# Reading mutations in a minibinder for a bacterial DUF1611 protein

The starting design is a 64-residue helical minibinder that rests its first two helices against the target, a bacterial DUF1611 domain-containing protein. All structures and binding outcomes here are computed, not measured.

Target sequence: MTPRLRVVDSITELRPGLDAGCLAVSGSHGGISSAQYAWAARPLLAVFNDAGVGKDRAGLAALPFLQGHGIAACTVGHHSARIGEARSTLDEGVISHCNERALALGAAPGQACAALIERLMGGAG

Starting design: SYYELYRRIYEKHVRRNGLNPEEKKTAAKNIAAEMAEFLIIKPGLSEEDAAKVRDKAVKKFLEQ

Predicted starting complex, target first:
């Protein structure tokens, strides 16, 4: 079964109960508020912008948070994609960080986001 | 500006999904909060100043 793809400029656009199990490619930063919105929607994978990582790795906070809730998450590097533009994340983004669940899905730093999404949509599960 | 970016995100979301007034309020709060956290992460804005920007953005988003 092929997961649905949601390309949303803000992760807050995901719909709890309706978008469960989707591949969520967002323009959102990977901060803790973004993580909470992703958790409410329970995607199969959530992709964020690392926002340059930030002080205390605040732009990556979503990764351990979602890992603890069983959700795969990764970021694209802030130089590779425009914040707030999910199409940029998908088409131009280069994976920068991954939680363990995202690694298990085949995500890896340095990989094009589009390549990861294409593989996951191709039914290789 | 980051305000203009997030205002466009809000407006697009409202239009694509035909949000009713209550959904618009929720979307405005959520998107403004995302912007405020981004401003803390990248430019290093204080939490106090980010909260002021967030609250102003919610009001402006809903004014149309």
């Amino acid at each position: 079964m092929t997961p649905r793809l949601r390309v949303v400029d803000s992760i807050t656009e995901l719909r709890p109960g309706l978008d469960a199990g989707c591949l969520a490619v967002s323009g959102s930063h990977g901060g803790i508020s973004s993580a909470q919105y992703a958790w409410a929607a329970r995607p199969l994978l959530a992709v964020f912008n690392d926002a340059g990582v930030g002080k205390d790795r605040a732009g990556l906070a979503a990764l351990p948070f979602l890992q603890g809730h069983g959700i795969a998450a990764c970021t694209v590097g802030h130089h590779s994609a425009r914040i707030g533009e999910a199409r940029s994340t998908l088409d131009e983004g280069v994976i920068s960080h991954c939680n363990e669940r995202a690694l298990a899905l085949g995500a890896a730093p340095g990989q094009a986001c589009a390549a990861l999404i294409e593989r996951l949509m191709g039914g290789a599960g | 500006s980051y305000y203009e970016l997030y205002r466009r995100i809000y407006e697009k979301h409202v239009r694509r999904n035909g949000l009713n007034p209550e959904e618009k309020k929720t979307a405005a709060k959520n998107i403004a909060a995302e912007m405020a956290e981004f401003l803390i992460i990248k430019p290093g804005l204080s939490e106090e100043d980010a909260a002021k920007v967030r609250d102003k953005a919610v009001k402006k988003f809903l004014e149309q």

On binder helix 1, Leu5 lies against target Ile83, Ile9 against Asp9 and Gly84, and His13 against Glu13, while Lys12 forms a salt bridge with target Asp9. On helix 2, Asn30 meets target Thr12 and Tyr37, and Glu34, Glu37, Phe38 and Ile41 gather around target His29.

Mutations always refer to the binder. Each candidate is built from and compared with the baseline, the best design so far.

## 1. Leu5Tyr and Glu37Asp

Q: What is the binding outcome of Leu5Tyr with Glu37Asp?

A: Predicted binding is greatly impaired, so the baseline stays. Tyr5 still meets target Ile83, adding a hydrogen bond to its backbone and contact with Gly84. The shorter Asp37 keeps the hydrogen bonds to target Ile32 and Ser33 but leaves Gly31. Binder His13 gains a hydrogen bond to target Glu13, while Ile9 loses target Asp9. Either mutation could be responsible, and the extra hydrogen bonds do not compensate.

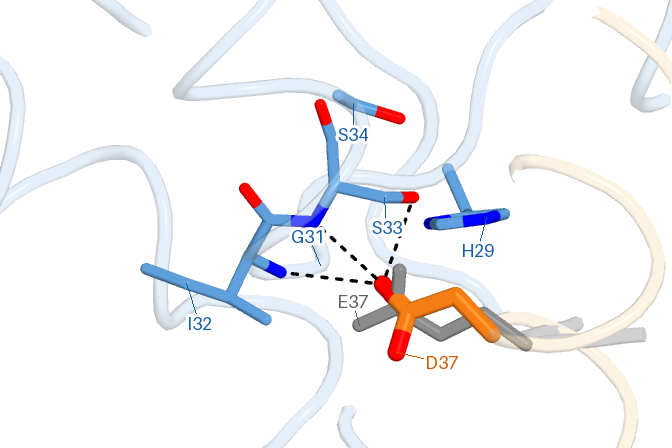
Glu37Asp near target His29, Gly31, Ile32 and Ser33, with the old side chain gray, the new one orange and target residues blue. These views use one predicted model apiece and draw its polar contacts as dashes; the text goes by what most predictions agree on, which may be fewer bonds.

## 2. Ile9His

Q: Does Ile9His reduce affinity for the target?

A: Yes, predicted affinity drops sharply, and Ile9 stays. Isoleucine sits against target Asp9 and Gly84, whereas histidine lies against Ser10 and Glu13. A polar ring seems a poor substitute for a branched hydrocarbon here.

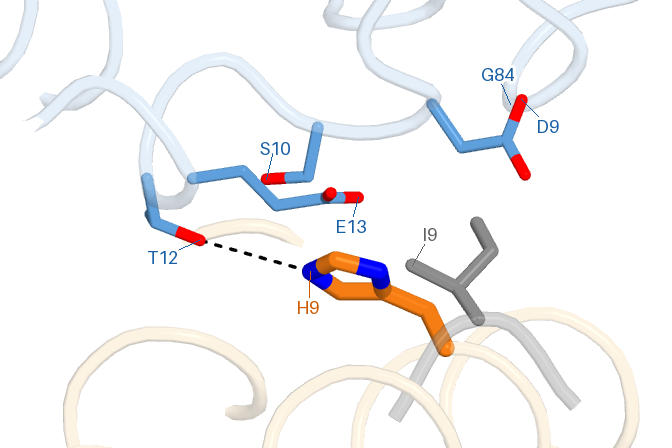
Ile9His with target Asp9, Ser10, Glu13 and Gly84.

## 3. Glu47Lys

Q: Does binding rise after Glu47Lys?

A: No, modelled binding stays flat, and the mutation is not kept. Neither side chain at this helix 3 position makes lasting contact with the target, which probably explains why reversing the charge matters so little.

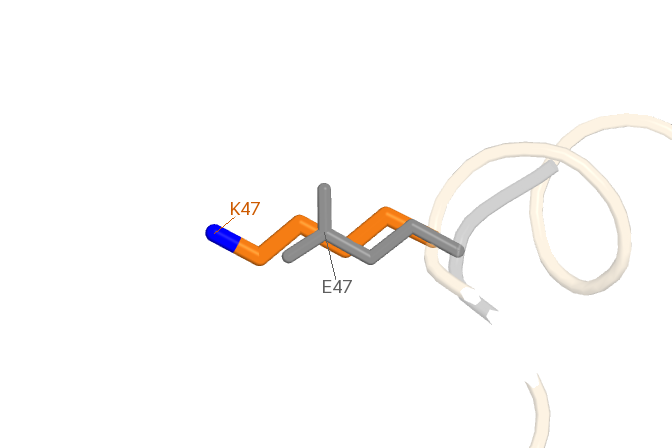
Glu47Lys, with no target residue close enough to draw.

## 4. Ile9Val and His13Phe

Q: Is the candidate with Ile9Val and His13Phe a downgrade from the baseline?

A: No, it is predicted to be a lateral move, and the baseline stands. The smaller Val9 still reaches target Asp9 and Gly84, and Phe13 lies against target Glu13 as histidine does. Binder Arg16 gains a salt bridge to target Asp9. Both replacements appear able to do the original packing job.

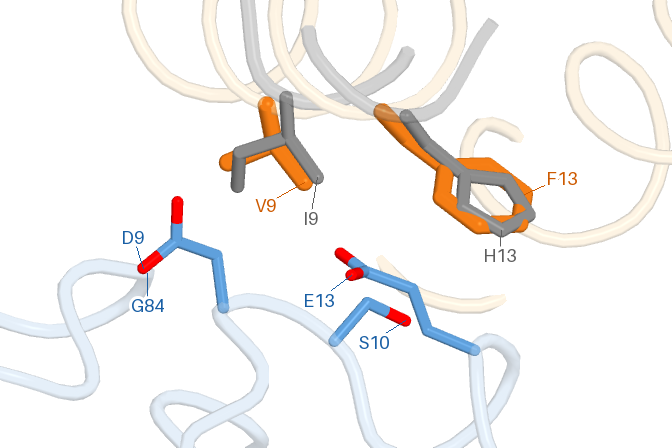
Ile9Val and His13Phe near target Asp9, Glu13 and Gly84.

## 5. Val58Ala

Q: Is binding preserved with Val58Ala?

A: No, predicted binding is reduced, so Val58 remains. This helix 3 position has no consistent target contact in either form, so the interface offers no explanation. Alanine may give the binder's own fold less support.

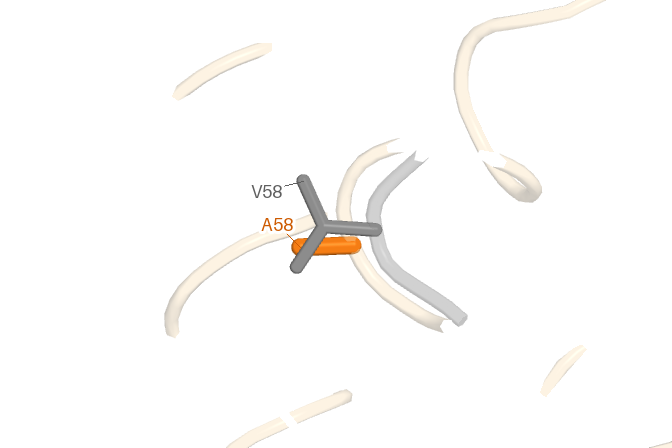
Val58Ala, with no target residue within drawing range.

## 6. Phe38Val

Q: How does Phe38Val compare with the baseline?

A: It is predicted to underperform and is set aside. The phenylalanine ring spans target His29, Ala51 and Ile83, while valine reaches only His29. The small side chain probably leaves this largely hydrophobic patch underfilled.

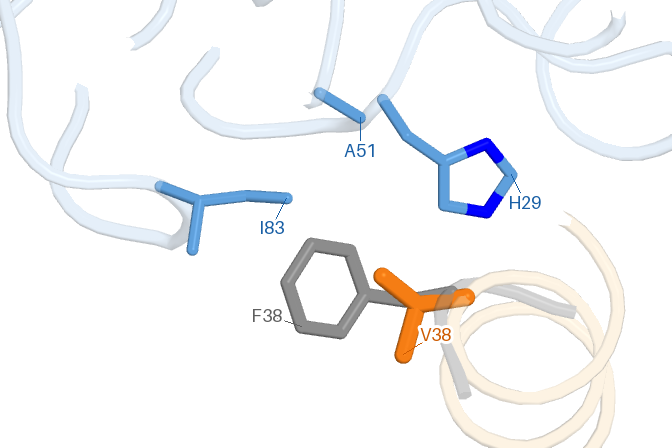
Phe38Val with target His29, Ala51 and Ile83.

## 7. Ile31Val and Phe38Leu

Q: What do Ile31Val and Phe38Leu do to binding?

A: They impair predicted binding, and neither is kept. On helix 2, Ile31 only grazes target Ser10 and Thr12, and Val31 grazes just Thr12. Leu38 holds target His29 and Ile83 but misses Ala51. Binder Glu37 picks up target Ile32, and Lys42 picks up Ala51. Losing the ring is a plausible cause, as in candidate 6, though Val31 may contribute.

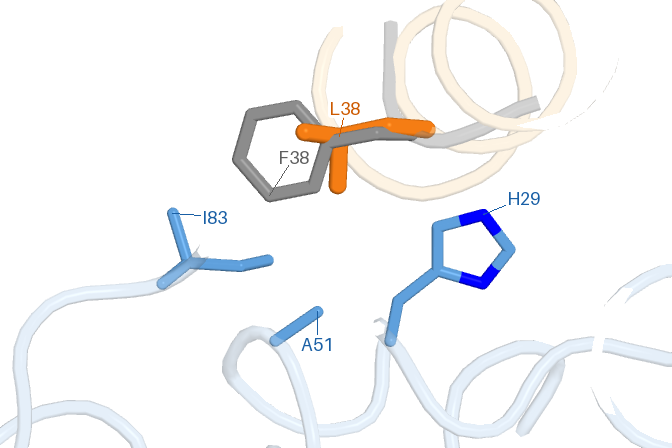
Phe38Leu with target His29, Ala51 and Ile83.

## 8. Leu5Ile and Ile9Val

Q: Do Leu5Ile and Ile9Val lower affinity?

A: No, predicted affinity increases, and this candidate becomes the baseline. Ile5 keeps target Ile83, Val9 keeps target Asp9 and Gly84, and binder Tyr2 now also settles against Ile83. These compact, branched side chains may seat helix 1 more snugly, but neither can be credited alone.

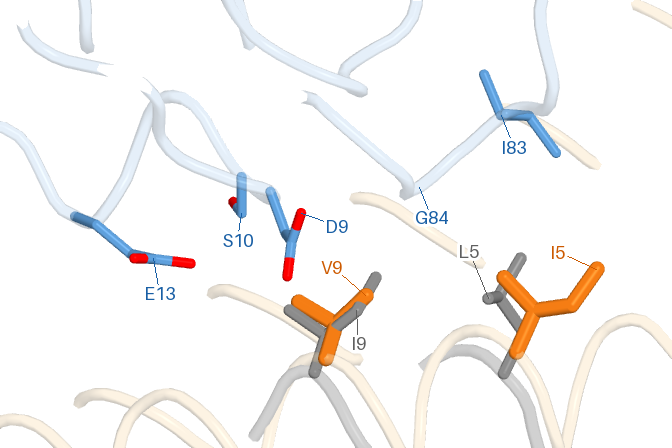
Leu5Ile and Ile9Val near target Asp9, Ile83 and Gly84.

## 9. Glu34Asp and Ile41Pro

Q: Does binding rise after Glu34Asp and Ile41Pro?

A: No, predicted binding falls steeply, and both are discarded. In the baseline, Glu34 hydrogen-bonds to target Ser10, Ser28 and, through backbone, His29, while Ile41 covers target His29, Ala58 and Gly59. The candidate cannot be placed reliably on the target, so its contacts are unknown. Aspartate may be too short, proline may distort helix 2, or both.

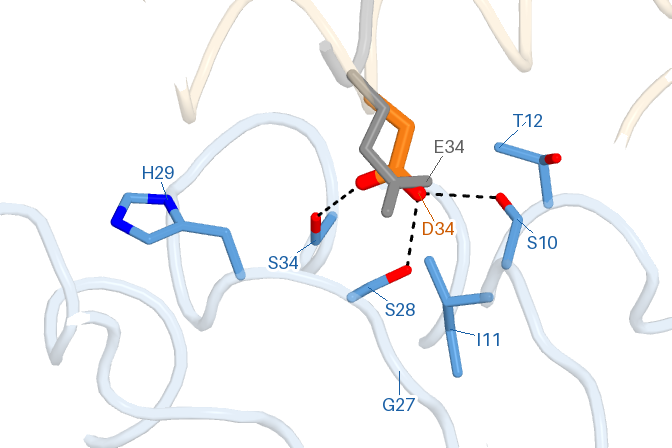
Glu34Asp with target Ser10, Ser28 and His29.

## 10. Val9Ile and Glu11Leu

Q: Should Val9Ile with Glu11Leu count as a downgrade?

A: No, computed binding is about level, and the baseline is retained. Ile9 meets target Asp9 and Gly84 just as valine does, although binder Ile5 loses target Ile83. Position 11 on helix 1 stays off the interface. Position 9 seems to accept either branched residue.

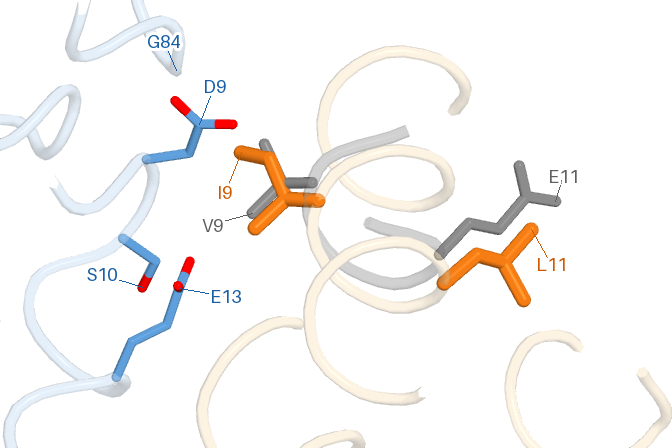
Val9Ile and Glu11Leu, with target Asp9, Ser10, Glu13 and Gly84.

## 11. Glu37Thr and Lys42Leu

Q: Is binding preserved with Glu37Thr and Lys42Leu?

A: No, predicted binding is much reduced, and the pair is dropped. Thr37 keeps target His29 and a hydrogen bond to Ser33, but loses Gly31 and the backbone bonds to Ile32 and Ser33. At the start of a helix, such backbone groups typically suit a carboxylate. Lys42 on helix 2 only brushes target Ala51 and His78, and Leu42 brushes Ala51. Position 37 is therefore the likelier cause, though it is not isolated.

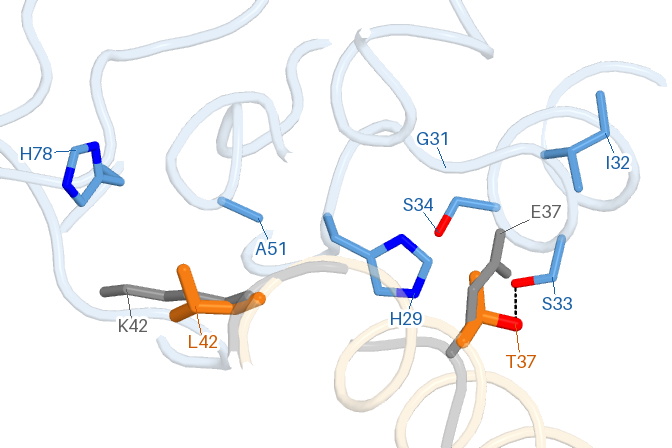
Glu37Thr and Lys42Leu near target His29, Ile32, Ser33, Ala51 and His78.

## 12. Tyr2Asn

Q: How does Tyr2Asn fare against the baseline?

A: It is expected to bind less well, so Tyr2 stays. Near the start of helix 1, tyrosine leans on target Ile83, while the small, polar asparagine makes no lasting contact. The ring probably helps cover that hydrophobic side chain.

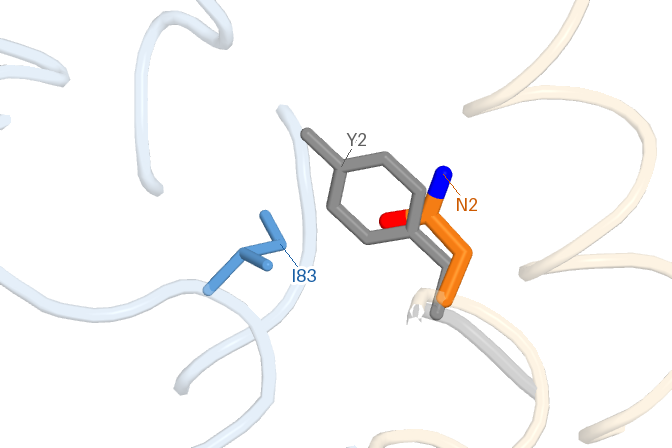
Tyr2Asn with target Ile83.

## 13. Glu34Gln and Phe38Ile

Q: What is the binding outcome of Glu34Gln with Phe38Ile?

A: Predicted binding is severely impaired, and the baseline holds. Gln34 keeps glutamate's hydrogen bonds and adds target Ser33 and Ser34, but it lacks the charge and shifts its packing from Ser28 and His29 to Thr12. Ile38 loses target Ala51. Binder Tyr6 replaces Tyr2 and Ile5 against target Ile83. The lost charge and the lost ring may both matter.

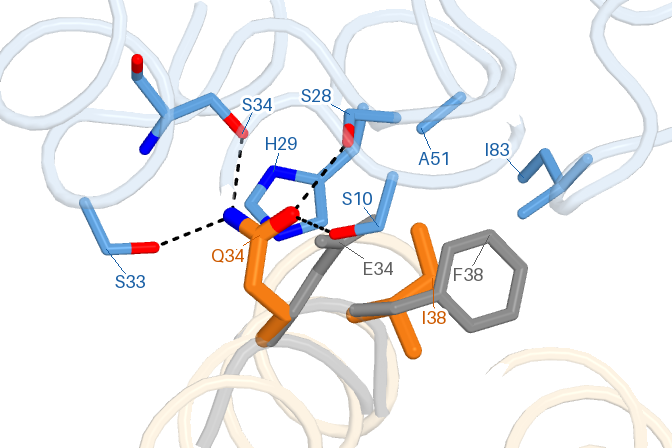
Glu34Gln and Phe38Ile near target Ser10, Ser28, His29, Ala51 and Ile83.

## 14. Lys42Ser

Q: Does Lys42Ser reduce affinity?

A: No, predicted affinity is steady, and the mutation is not adopted. Lysine skims target Ala51 and His78, and serine skims only Ala51. Neither length nor charge seems important at this edge of the interface.

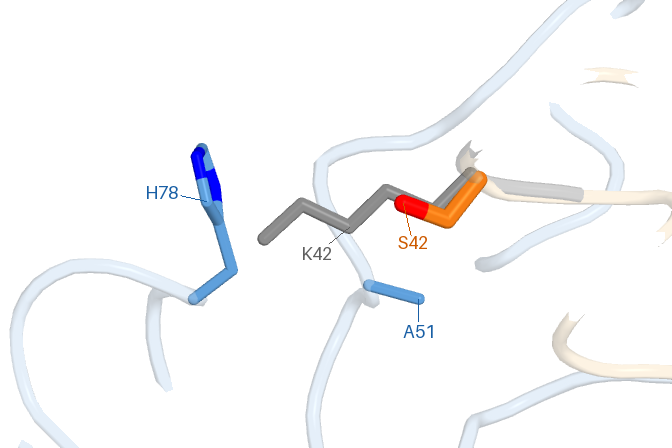
Lys42Ser with target Ala51 and His78.

## 15. His13Met and Lys42Gln

Q: Does binding rise after His13Met and Lys42Gln?

A: No, modelled binding stays flat, leaving the baseline in place. Met13 takes over the packing against target Glu13, and Gln42 keeps the faint contact with target Ala51 and His78. Binder Tyr2 loses target Ile83 without evident cost, so that contact may not fully explain candidate 12.

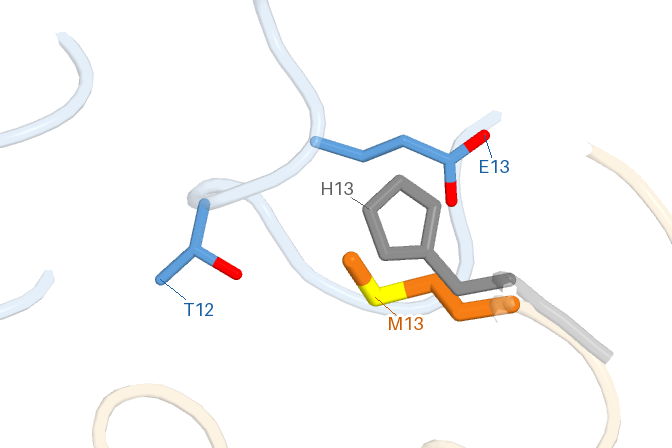
His13Met with target Thr12 and Glu13.

## 16. Pro43Leu

Q: Is Pro43Leu a downgrade from the baseline?

A: No, it is a predicted upgrade and becomes the baseline. Neither residue makes lasting contact with the target, so contacts do not account for the gain. Proline lacks a backbone NH, and replacing it may steady helix 2 close to Phe38 and Ile41.

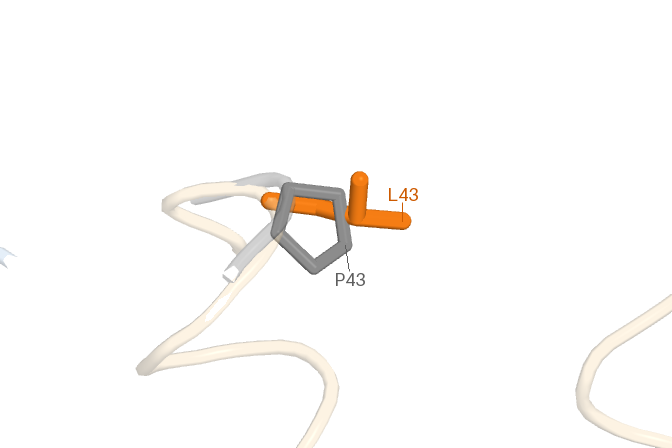
Pro43Leu, with no target residue near enough to show.

## 17. Ile5Phe

Q: Is binding preserved with Ile5Phe?

A: No, predicted binding is far weaker, and Ile5 stays. Phenylalanine keeps target Ile83 and extends to Gly84, as tyrosine does in candidate 1. Both candidates fare poorly, suggesting that a ring is too bulky against this loop.

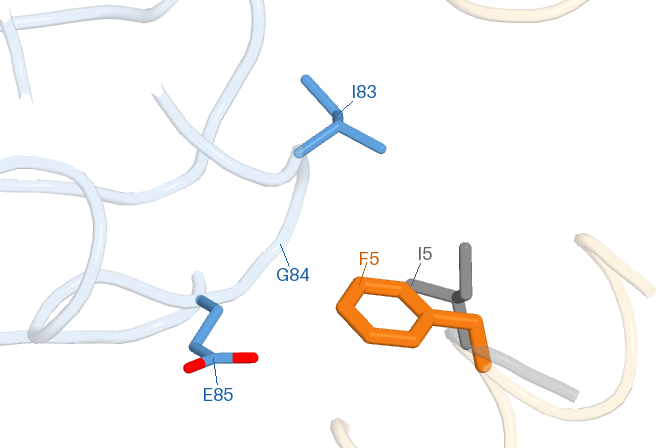
Ile5Phe with target Ile83, Gly84 and Glu85.

## 18. Arg16His and Lys42His

Q: How do Arg16His and Lys42His compare with the baseline?

A: They are predicted to roughly match it and are not carried forward. On helix 1, His16 gives up arginine's salt bridge to target Asp9, while His42 turns a glancing contact into a hydrogen bond with the backbone of target Ala51. The effects may cancel, or both may be small.

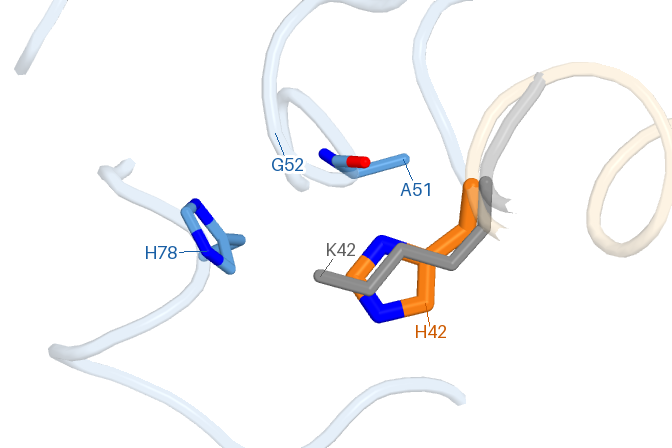
Lys42His with target Ala51, Gly52 and His78.

## The final design

The best design is candidate 16, carrying Leu5Ile, Ile9Val and Pro43Leu. It is predicted to bind far better than the start, with a confidently modelled interface.

Final sequence: SYYEIYRRVYEKHVRRNGLNPEEKKTAAKNIAAEMAEFLIIKLGLSEEDAAKVRDKAVKKFLEQ

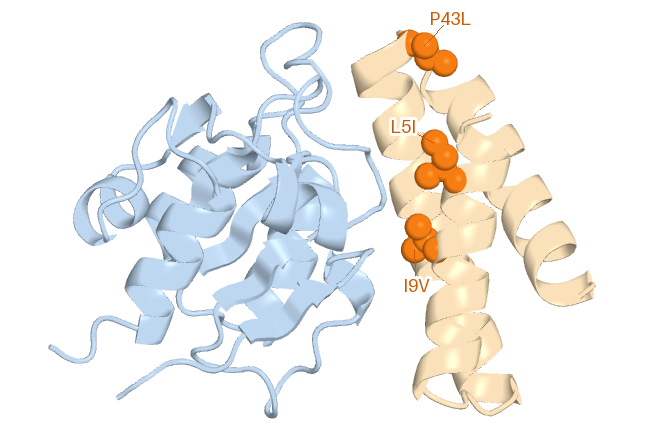
The final complex, with the target pale blue, the binder pale orange and side chains that differ from the start as orange spheres.

## What this target wants

On binder helix 2, the predictions favor glutamates at 34 and 37 for the serine-rich surface around target His29, although every replacement there comes with another mutation. They favor phenylalanine at 38, spanning target His29, Ala51 and Ile83. Asn30 and Ile41 also carry the interface, but neither is varied alone.

On helix 1, they favor tyrosine at 2 and isoleucine at 5 against target Ile83, with valine or isoleucine at 9 against Asp9 and Gly84. Lys12 and Arg16 supply positive charge to target Asp9, though Arg16 may be replaceable. Positions 13 and 42 appear tolerant. Away from the interface, leucine at 43 and valine at 58 are preferred.

The predictions argue against rings at 5, histidine at 9, smaller aliphatic residues at 38 and proline late in helix 2, and they suggest caution over shortening or neutralizing either glutamate. Here, added hydrogen bonds alone are a poor guide to predicted binding.